Mutating a nanobody against a Cellulophaga PH domain-containing protein

Target, a PH domain-containing protein from Cellulophaga (possibly one domain of it): MRTFNLTESDTTILLKKDKAEIENWIENLEFINTELEYFTEIETKILKDNSINQLIQTLKRGNTLKLGILYRCESNMSKIRECDSMQCDTYYLNNHEKNRTSYLEHMKLCYQLKTKIYDNLLKFKVT

Starting nanobody, numbered sequentially rather than by an antibody scheme: DVQLVESGGGLVQPGGSLRLSCAASESISSSYQMAWYRQGPGEQRELVAVIFSDGSIKYADSVKGRFTISRDNAKNMVYLLMSNLRPEDTAVYYCNRNAAKPWGQGTQVTVSS

The predicted pose of the binder on its target:
């Protein structure tokens, strides 16, 4: 029968899962950059709505800054092997929880923009 | 559709300076943000500096005070002036608008004594 010790082994598992999650978030935000370029073209050429343009620019800024933070977090996770104290492990785990909250809040805004663009496109009449 | 070509890299000693250039194939409107990224050997990509569409600038903490990003829209150019270079600045440097793929070939900066 296999048993697990919850101390450092579980901490190592948690840090590895956090690193994989950051890698996934980076991929998602890189794709959102591509989508935001398409949304800029849709707004400029079709919707012509200044409130949508302002929201797009706000999210472009937020996406760039969030992605920069996540790139740094991914790099710092590579240094965890040089960190062999419980205080150091706790620091990375707590910082990741802050990043998760911030990431999810940003993604909610991105989903809201996407929905708003689709709703406006569905209402758009070509005359 | 805008092609971005990086240049100006090279080998330099610690404490030295380099100026990187990013040439755009067409006008880079102020409505586009422009950024420099870098990726060292075996490392992840890092945002180095960005000029946002409103003209505000942000630097990575690791380069703040040593690097200066600028752009010249009349010449379709973005620059990165690097001073007081350190071995950890060794990387391929990329210019990109909005961090969108594809990435260019970049320009190699090597800081070695």
């Amino acid at each position: 029968m296999r048993t697990f010790n919850l101390t450092e082994s579980d901490t190592t598992i948690l840090l590895k899962k956090d690193k994989a999650e950051i890698e996934n978030w980076i991929e998602n935000l890189e794709f959102i950059n591509t989508e935001l370029e398409y949304f800029t073209e849709i707004e400029t050429k079709i919707l012509k709505d200044n409130s949508i343009n302002q929201l797009i620019q706000t999210l472009k800024r937020g996406n760039t800054l969030k992605l920069g933070i996540l790139y740094r977090c991914e790099s710092n996770m590579s240094k965890i092997r040089e960190c062999d104290s419980m205080q150091c492990d706790t620091y990375y785990l707590n910082n990741h929880e802050k990043n998760r909250t911030s990431y999810l809040e940003h993604m909610k805004l991105c989903y809201q923009l996407k929905t708003k663009i689709y709703d406006n496109l569905l209402k758009f009449k070509v005359t | 559709d805008v092609q971005l070509v990086e240049s100006g890299g090279g080998l330099v000693q610690p404490g030295g300076s380099l100026r990187l250039s990013c040439a755009a194939s067409e006008s880079i409107s102020s409505s586009y943000q422009m950024a420099w990224y870098r990726q060292g050997p075996g490392e992840q990509r890092e945002l180095v500096a960005v000029i946002f569409s409103d003209g505000s600038i942000k630097y990575a903490d690791s380069v703040k005070g040593r690097f200066t990003i600028s752009r010249d829209n009349a010449k379709n150019m973005v620059y990165l002036l690097m001073s007081n270079l350190r071995p950890e600045d060794t990387a391929v440097y990329y210019c990109n608008r909005n961090a969108a793929k594809p990435w260019g070939q970049g320009t190699q900066v090597t800081v070695s004594s």

All structures and outcomes described here were predicted by computation at the binding interface, and none was measured.

Design 1. S53->V, in CDR2, ranked higher than the starting nanobody and was kept. Serine had hydrogen-bonded to target Q57, whereas valine only grazed that residue. The contacts did not explain the gain, although a small branched side chain may have suited the loop.

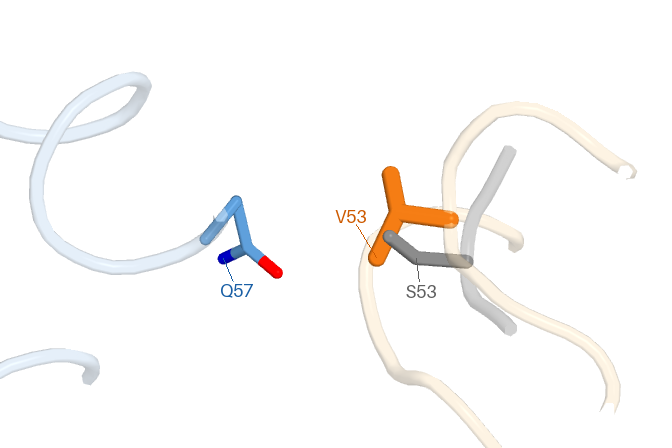
S53->V beside target Q57, with the old side chain in gray, the new one in orange and the target residue in blue. Here and below, any dashes link polar atoms that lie close in one sampled model; only those that persist from model to model count as bonds in the text.

Design 2. Q33->N, in CDR1, was predicted to be very damaging and was discarded. Glutamine had rested against target K60 and hydrogen-bonded to target T64. Asparagine carries the same amide on a chain one carbon shorter, perhaps too short to reach, and the nanobody could no longer be placed reliably.

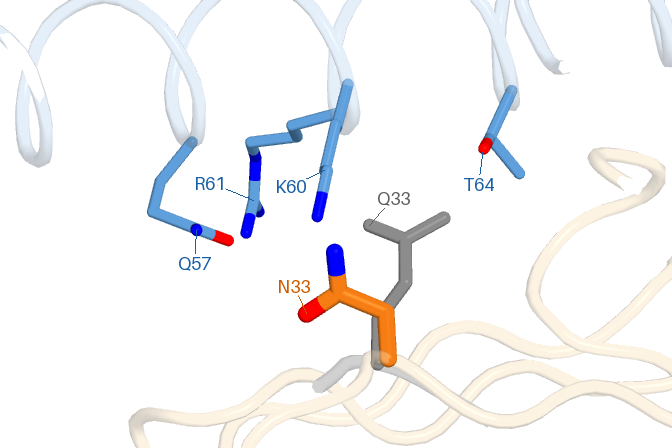
Q33->N overlaid on the earlier pose, with target Q57, K60, R61 and T64.

Design 3. S31->Y, in CDR1, ranked far below the best design so far. Serine had only brushed target Q57, yet with tyrosine no dependable complex emerged. So marginal a contact could not account for this; the large ring may have disturbed the loop.

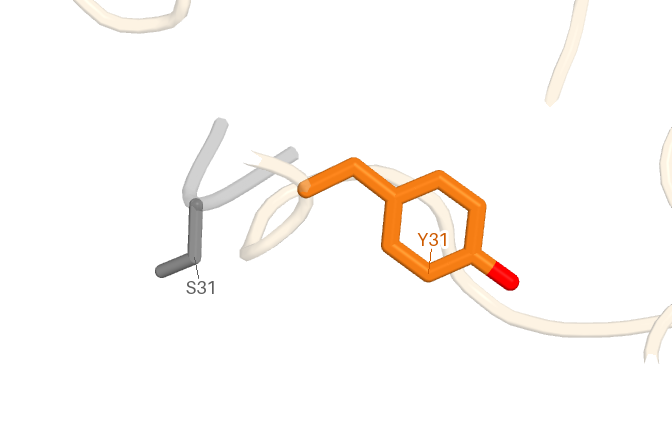
S31->Y overlaid on the earlier pose, with no target residue near enough to draw.

Design 4. N98->G + A100->G, in CDR3, was predicted to diminish binding sharply. N98 had hydrogen-bonded to target E37, made a backbone hydrogen bond with target N33 and lain against target E37 and K60, while A100 had leaned on target N33. With two glycines the binding position became uncertain. Lost side chains or a floppier loop could have been responsible, and neither mutation was tested alone.

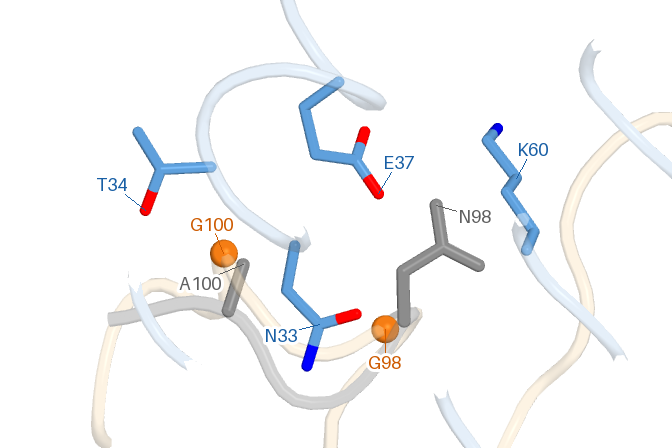
N98->G + A100->G overlaid on the earlier pose, with target N33, T34, E37 and K60.

Design 5. With F52->N, in CDR2, the modelled interaction got much weaker. The phenyl ring had lain against target R61 and L65, whose hydrocarbon portions offer a nonpolar surface. A small polar amide probably covered that surface poorly, and the prediction settled on no clear arrangement.

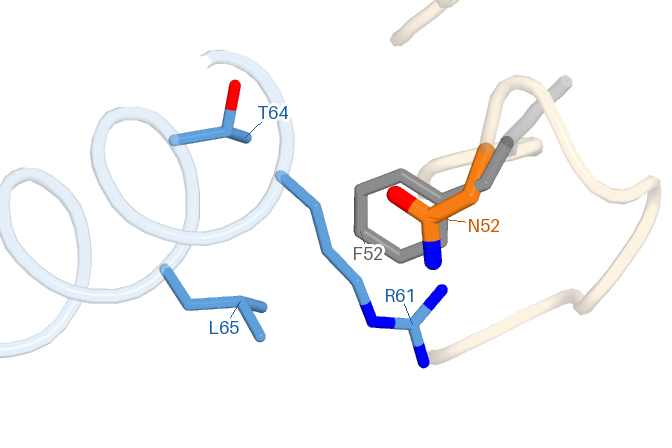
F52->N overlaid on the earlier pose, with target R61, T64 and L65.

Design 6. F52->M ranked far lower, leaving design 1 as the best design so far. Methionine is hydrophobic, but putting it in place of the ring that met target R61 and L65 also left the complex ill defined. This suggested that the site favored a flat, rigid shape as well as nonpolar character.

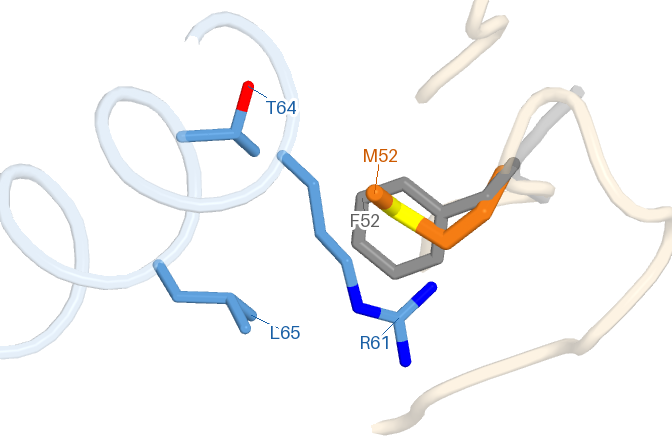
F52->M overlaid on the earlier pose, with target R61, T64 and L65.

Design 7. K58->Y, in CDR2, was predicted to boost binding and was carried forward with V53. Both side chains sat against target L65, but an aromatic face probably made a better partner for leucine than a flexible, charged chain. The gain came despite the loss of contact between nanobody N98 and target K60.

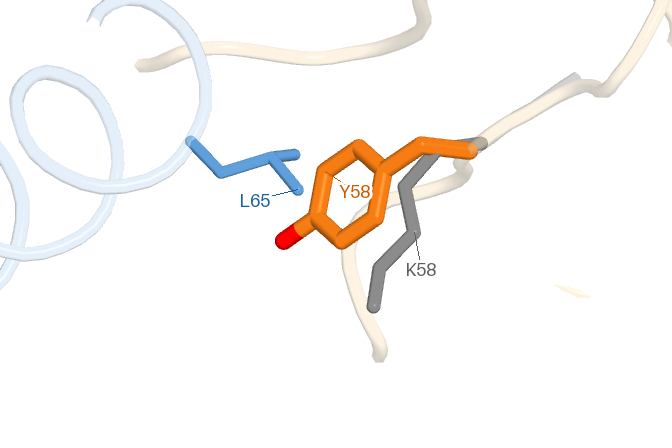
K58->Y beside target L65.

Design 8. S31->N + K101->R, in CDR1 and CDR3, ranked far higher, and both mutations were kept. S31 had lacked a steady contact, and N31 only skimmed target E37. Where K101 had grazed target T34, R101 formed a salt bridge with target E30, lay against target Y71 and made a backbone hydrogen bond with it. The nanobody shifted, bringing framework Y37 onto target G68 and Q44 from target E74 to R72, while its R45 gained a backbone hydrogen bond with target S75 and its F52 left target L65. These contacts pointed to arginine, but the two mutations were not separated.

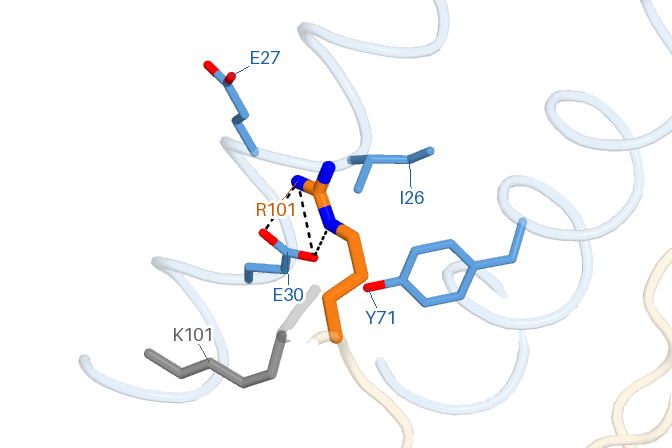
K101->R with target I26, E27, E30 and Y71, the earlier nanobody overlaid on the new pose.

Design 9. Y58->D was predicted to be highly damaging relative to design 8. Aspartate still touched target L65, but a short, charged group presumably matched leucine poorly. The nanobody moved and lost its framework contacts with target G68, R72 and S75. New contacts, including a salt bridge from nanobody R97 to target E37, did not compensate.

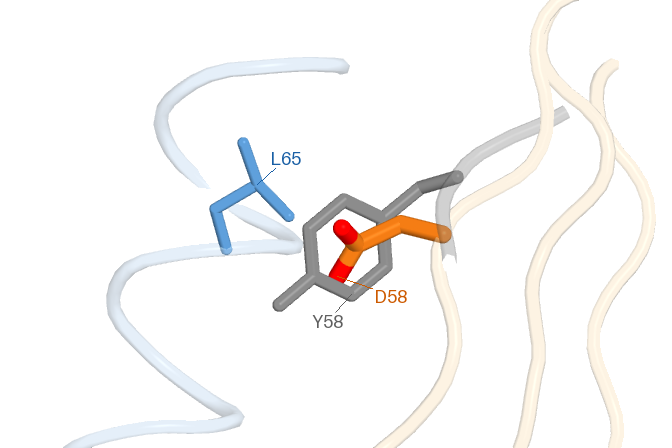
Y58->D beside target L65.

Design 10. Y32->P + D54->I, in CDR1 and CDR2, made the modelled interaction much weaker. Y32 had rested on target E37, D54 had no consistent partner at this stage, and the mutant could not be positioned with confidence. Proline may have distorted CDR1, but the loss of charge at 54 could also have mattered.

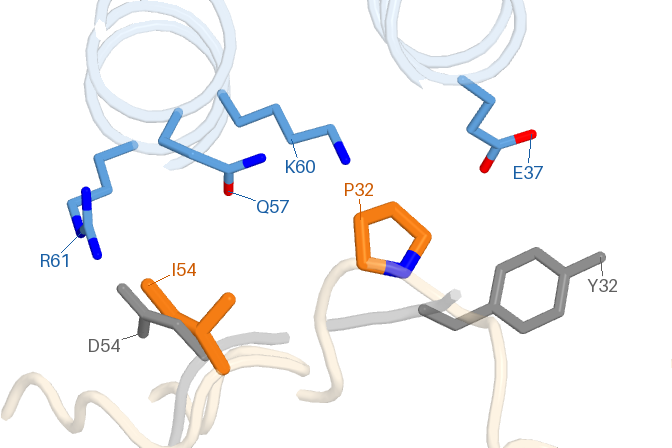
Y32->P + D54->I overlaid on the earlier pose, with target E37, Q57, K60 and R61.

Design 11. Y32->M + F52->N ranked far lower and was set aside. It removed two rings, one against target E37 and the other against target R61 and T64, and yielded no trustworthy complex. F52->N had been damaging alone in design 5 and may have sufficed here, so the effect of methionine remained unknown.

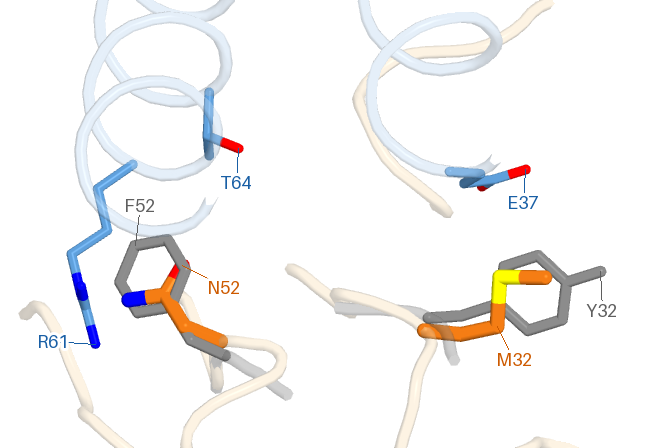
Y32->M + F52->N overlaid on the earlier pose, with target E37, R61 and T64.

Design 12. R101->I was predicted to diminish binding greatly. Arginine had engaged target E30 and Y71, whereas the shorter, uncharged isoleucine found no lasting partner. The nanobody shifted and gave up its framework contacts with target G68 and R72 and the backbone hydrogen bond with target S75. Because N31 was still present, this supported a central role for R101 in the pose of design 8.

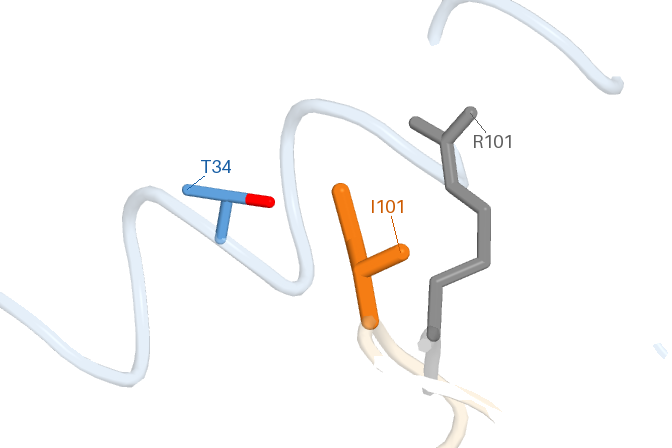
R101->I with target T34, the earlier nanobody overlaid on the new pose.

Design 13. V50->M, in CDR2, ranked far below design 8, still the best design so far. Valine had sat against target T64, and with methionine the placement became unreliable. The longer side chain may have crowded a closely fitted spot.

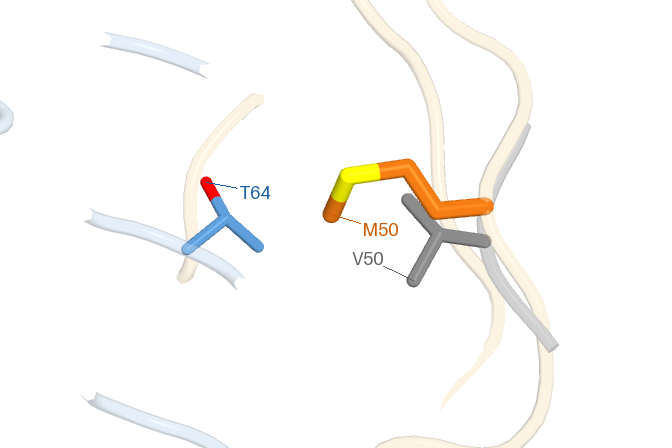
V50->M beside target T64.

Design 14. V53->T was predicted to be advantageous and gave the new best design so far. Valine by now had no steady contact, whereas threonine hydrogen-bonded to target Q57, as the original serine had. Threonine combines the branching of valine with the hydroxyl of serine, which may explain the order of the three.

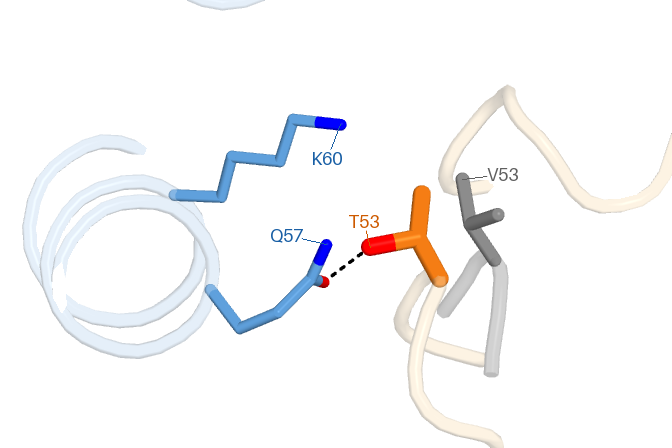
V53->T beside target Q57 and K60.

Design 15. With A99->S, in CDR3, the modelled interaction got weaker, and alanine was retained. Alanine had touched target T64; serine instead met target L67 and made a backbone hydrogen bond with target Y71. These contacts did not explain the decline, though burying a hydroxyl beside leucine may have been costly.

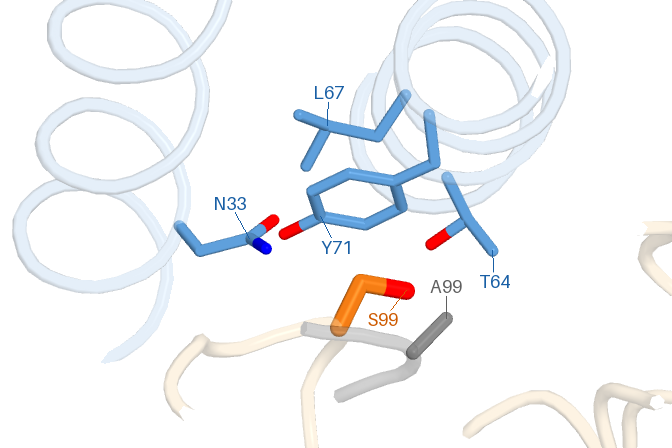
A99->S with target N33, T64, L67 and Y71.

Design 16. D54->G ranked far lower than design 14. In that design aspartate formed a salt bridge with target R61, which glycine could not replace. The nanobody moved, losing framework contacts with target G68, R72 and K79 while gaining others with target E37, E41 and E74. The charge pair had probably helped hold its orientation.

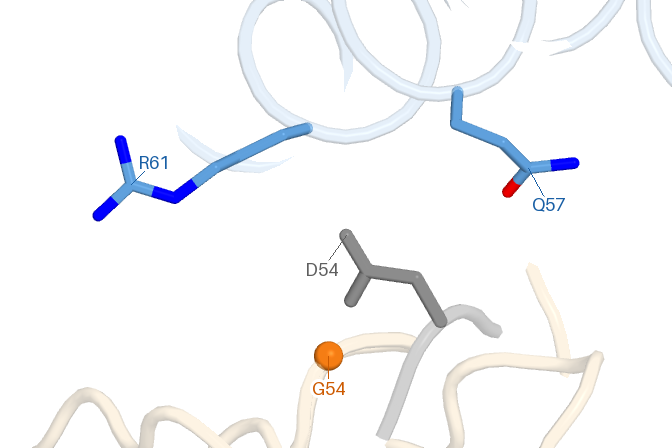
D54->G beside target Q57 and R61.

Design 17. A100->M, in CDR3, was predicted to be damaging and was not kept. Alanine had lightly touched target E30, N33, L67 and Y71, whereas methionine pressed on E30. New contacts appeared, including a salt bridge from nanobody R101 to target E23, but R101 lost its backbone hydrogen bond with target Y71, and nanobody Y37 left target G68. The extra bulk may have unsettled the surrounding fit.

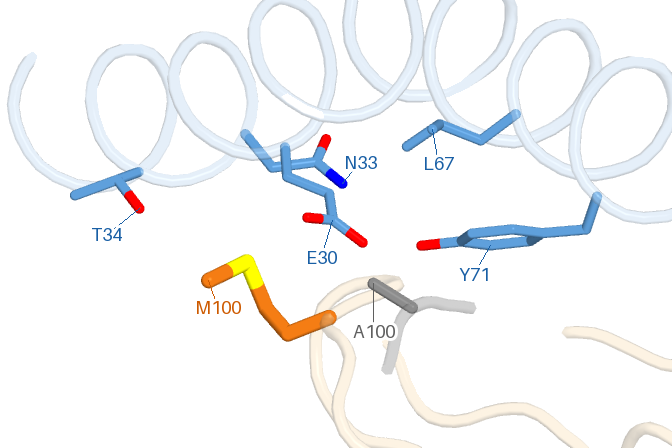
A100->M with target E30, N33, T34, L67 and Y71.

Design 18. V50->Q + R101->W left the modelled interaction far weaker. Valine had fitted against target T64 and arginine had engaged target E30 and Y71, but their replacements gave no convincing complex. Glutamine may have been too long, and tryptophan cannot form a salt bridge. Both positions had already proved sensitive, so neither mutation could be singled out.

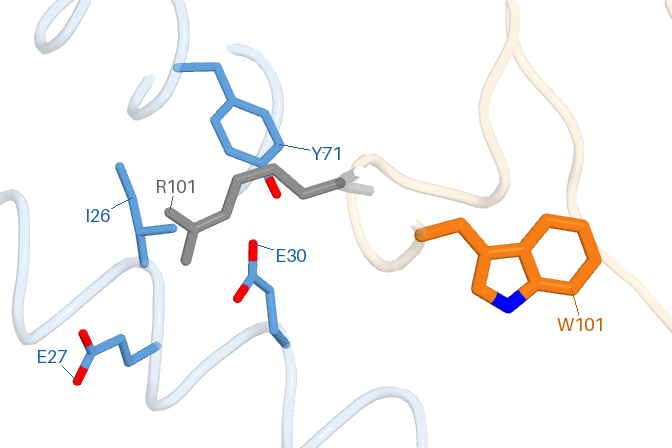
R101->W overlaid on the earlier pose, with target I26, E27, E30 and Y71.

Design 14 was the best overall, carrying S31->N + S53->T + K58->Y + K101->R. It ranked far above the starting nanobody, and its interface was predicted with confidence.

Its sequence was: DVQLVESGGGLVQPGGSLRLSCAASESISSNYQMAWYRQGPGEQRELVAVIFTDGSIYYADSVKGRFTISRDNAKNMVYLLMSNLRPEDTAVYYCNRNAARPWGQGTQVTVSS

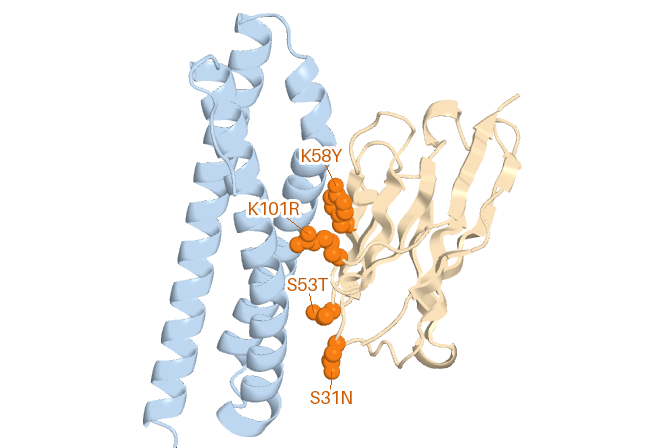
The whole final complex, with the target in pale blue, the nanobody in pale orange and the side chains that differ from the start as orange spheres.

Against this helical site, the predictions favored arginine at nanobody position 101, facing target E30 and Y71, and aspartate at 54, facing target R61. They preferred aromatic rings at 52, on target R61 and T64, and at 58, on target L65. Hydrogen bonds ran from nanobody Q33 to target T64, T53 to target Q57, and N98 to target N33 and E37, with nanobody Y32 also resting on E37. Small nonpolar side chains fared best at nanobody positions 50, 99 and 100. Framework Y37, G42, Q44, R45, L47 and W103, never mutated, extended the interface along the target from G68 to K79.

The predictions disfavored removing the charge at nanobody position 54 or 101, replacing the ring at 52 or 58, shortening Q33, adding a hydroxyl at 99, placing bulky residues at 31, 50 or 100, and putting glycine at both 98 and 100. New contacts alone were a poor guide, since several lower-ranking designs gained some while losing those that supported the favored pose.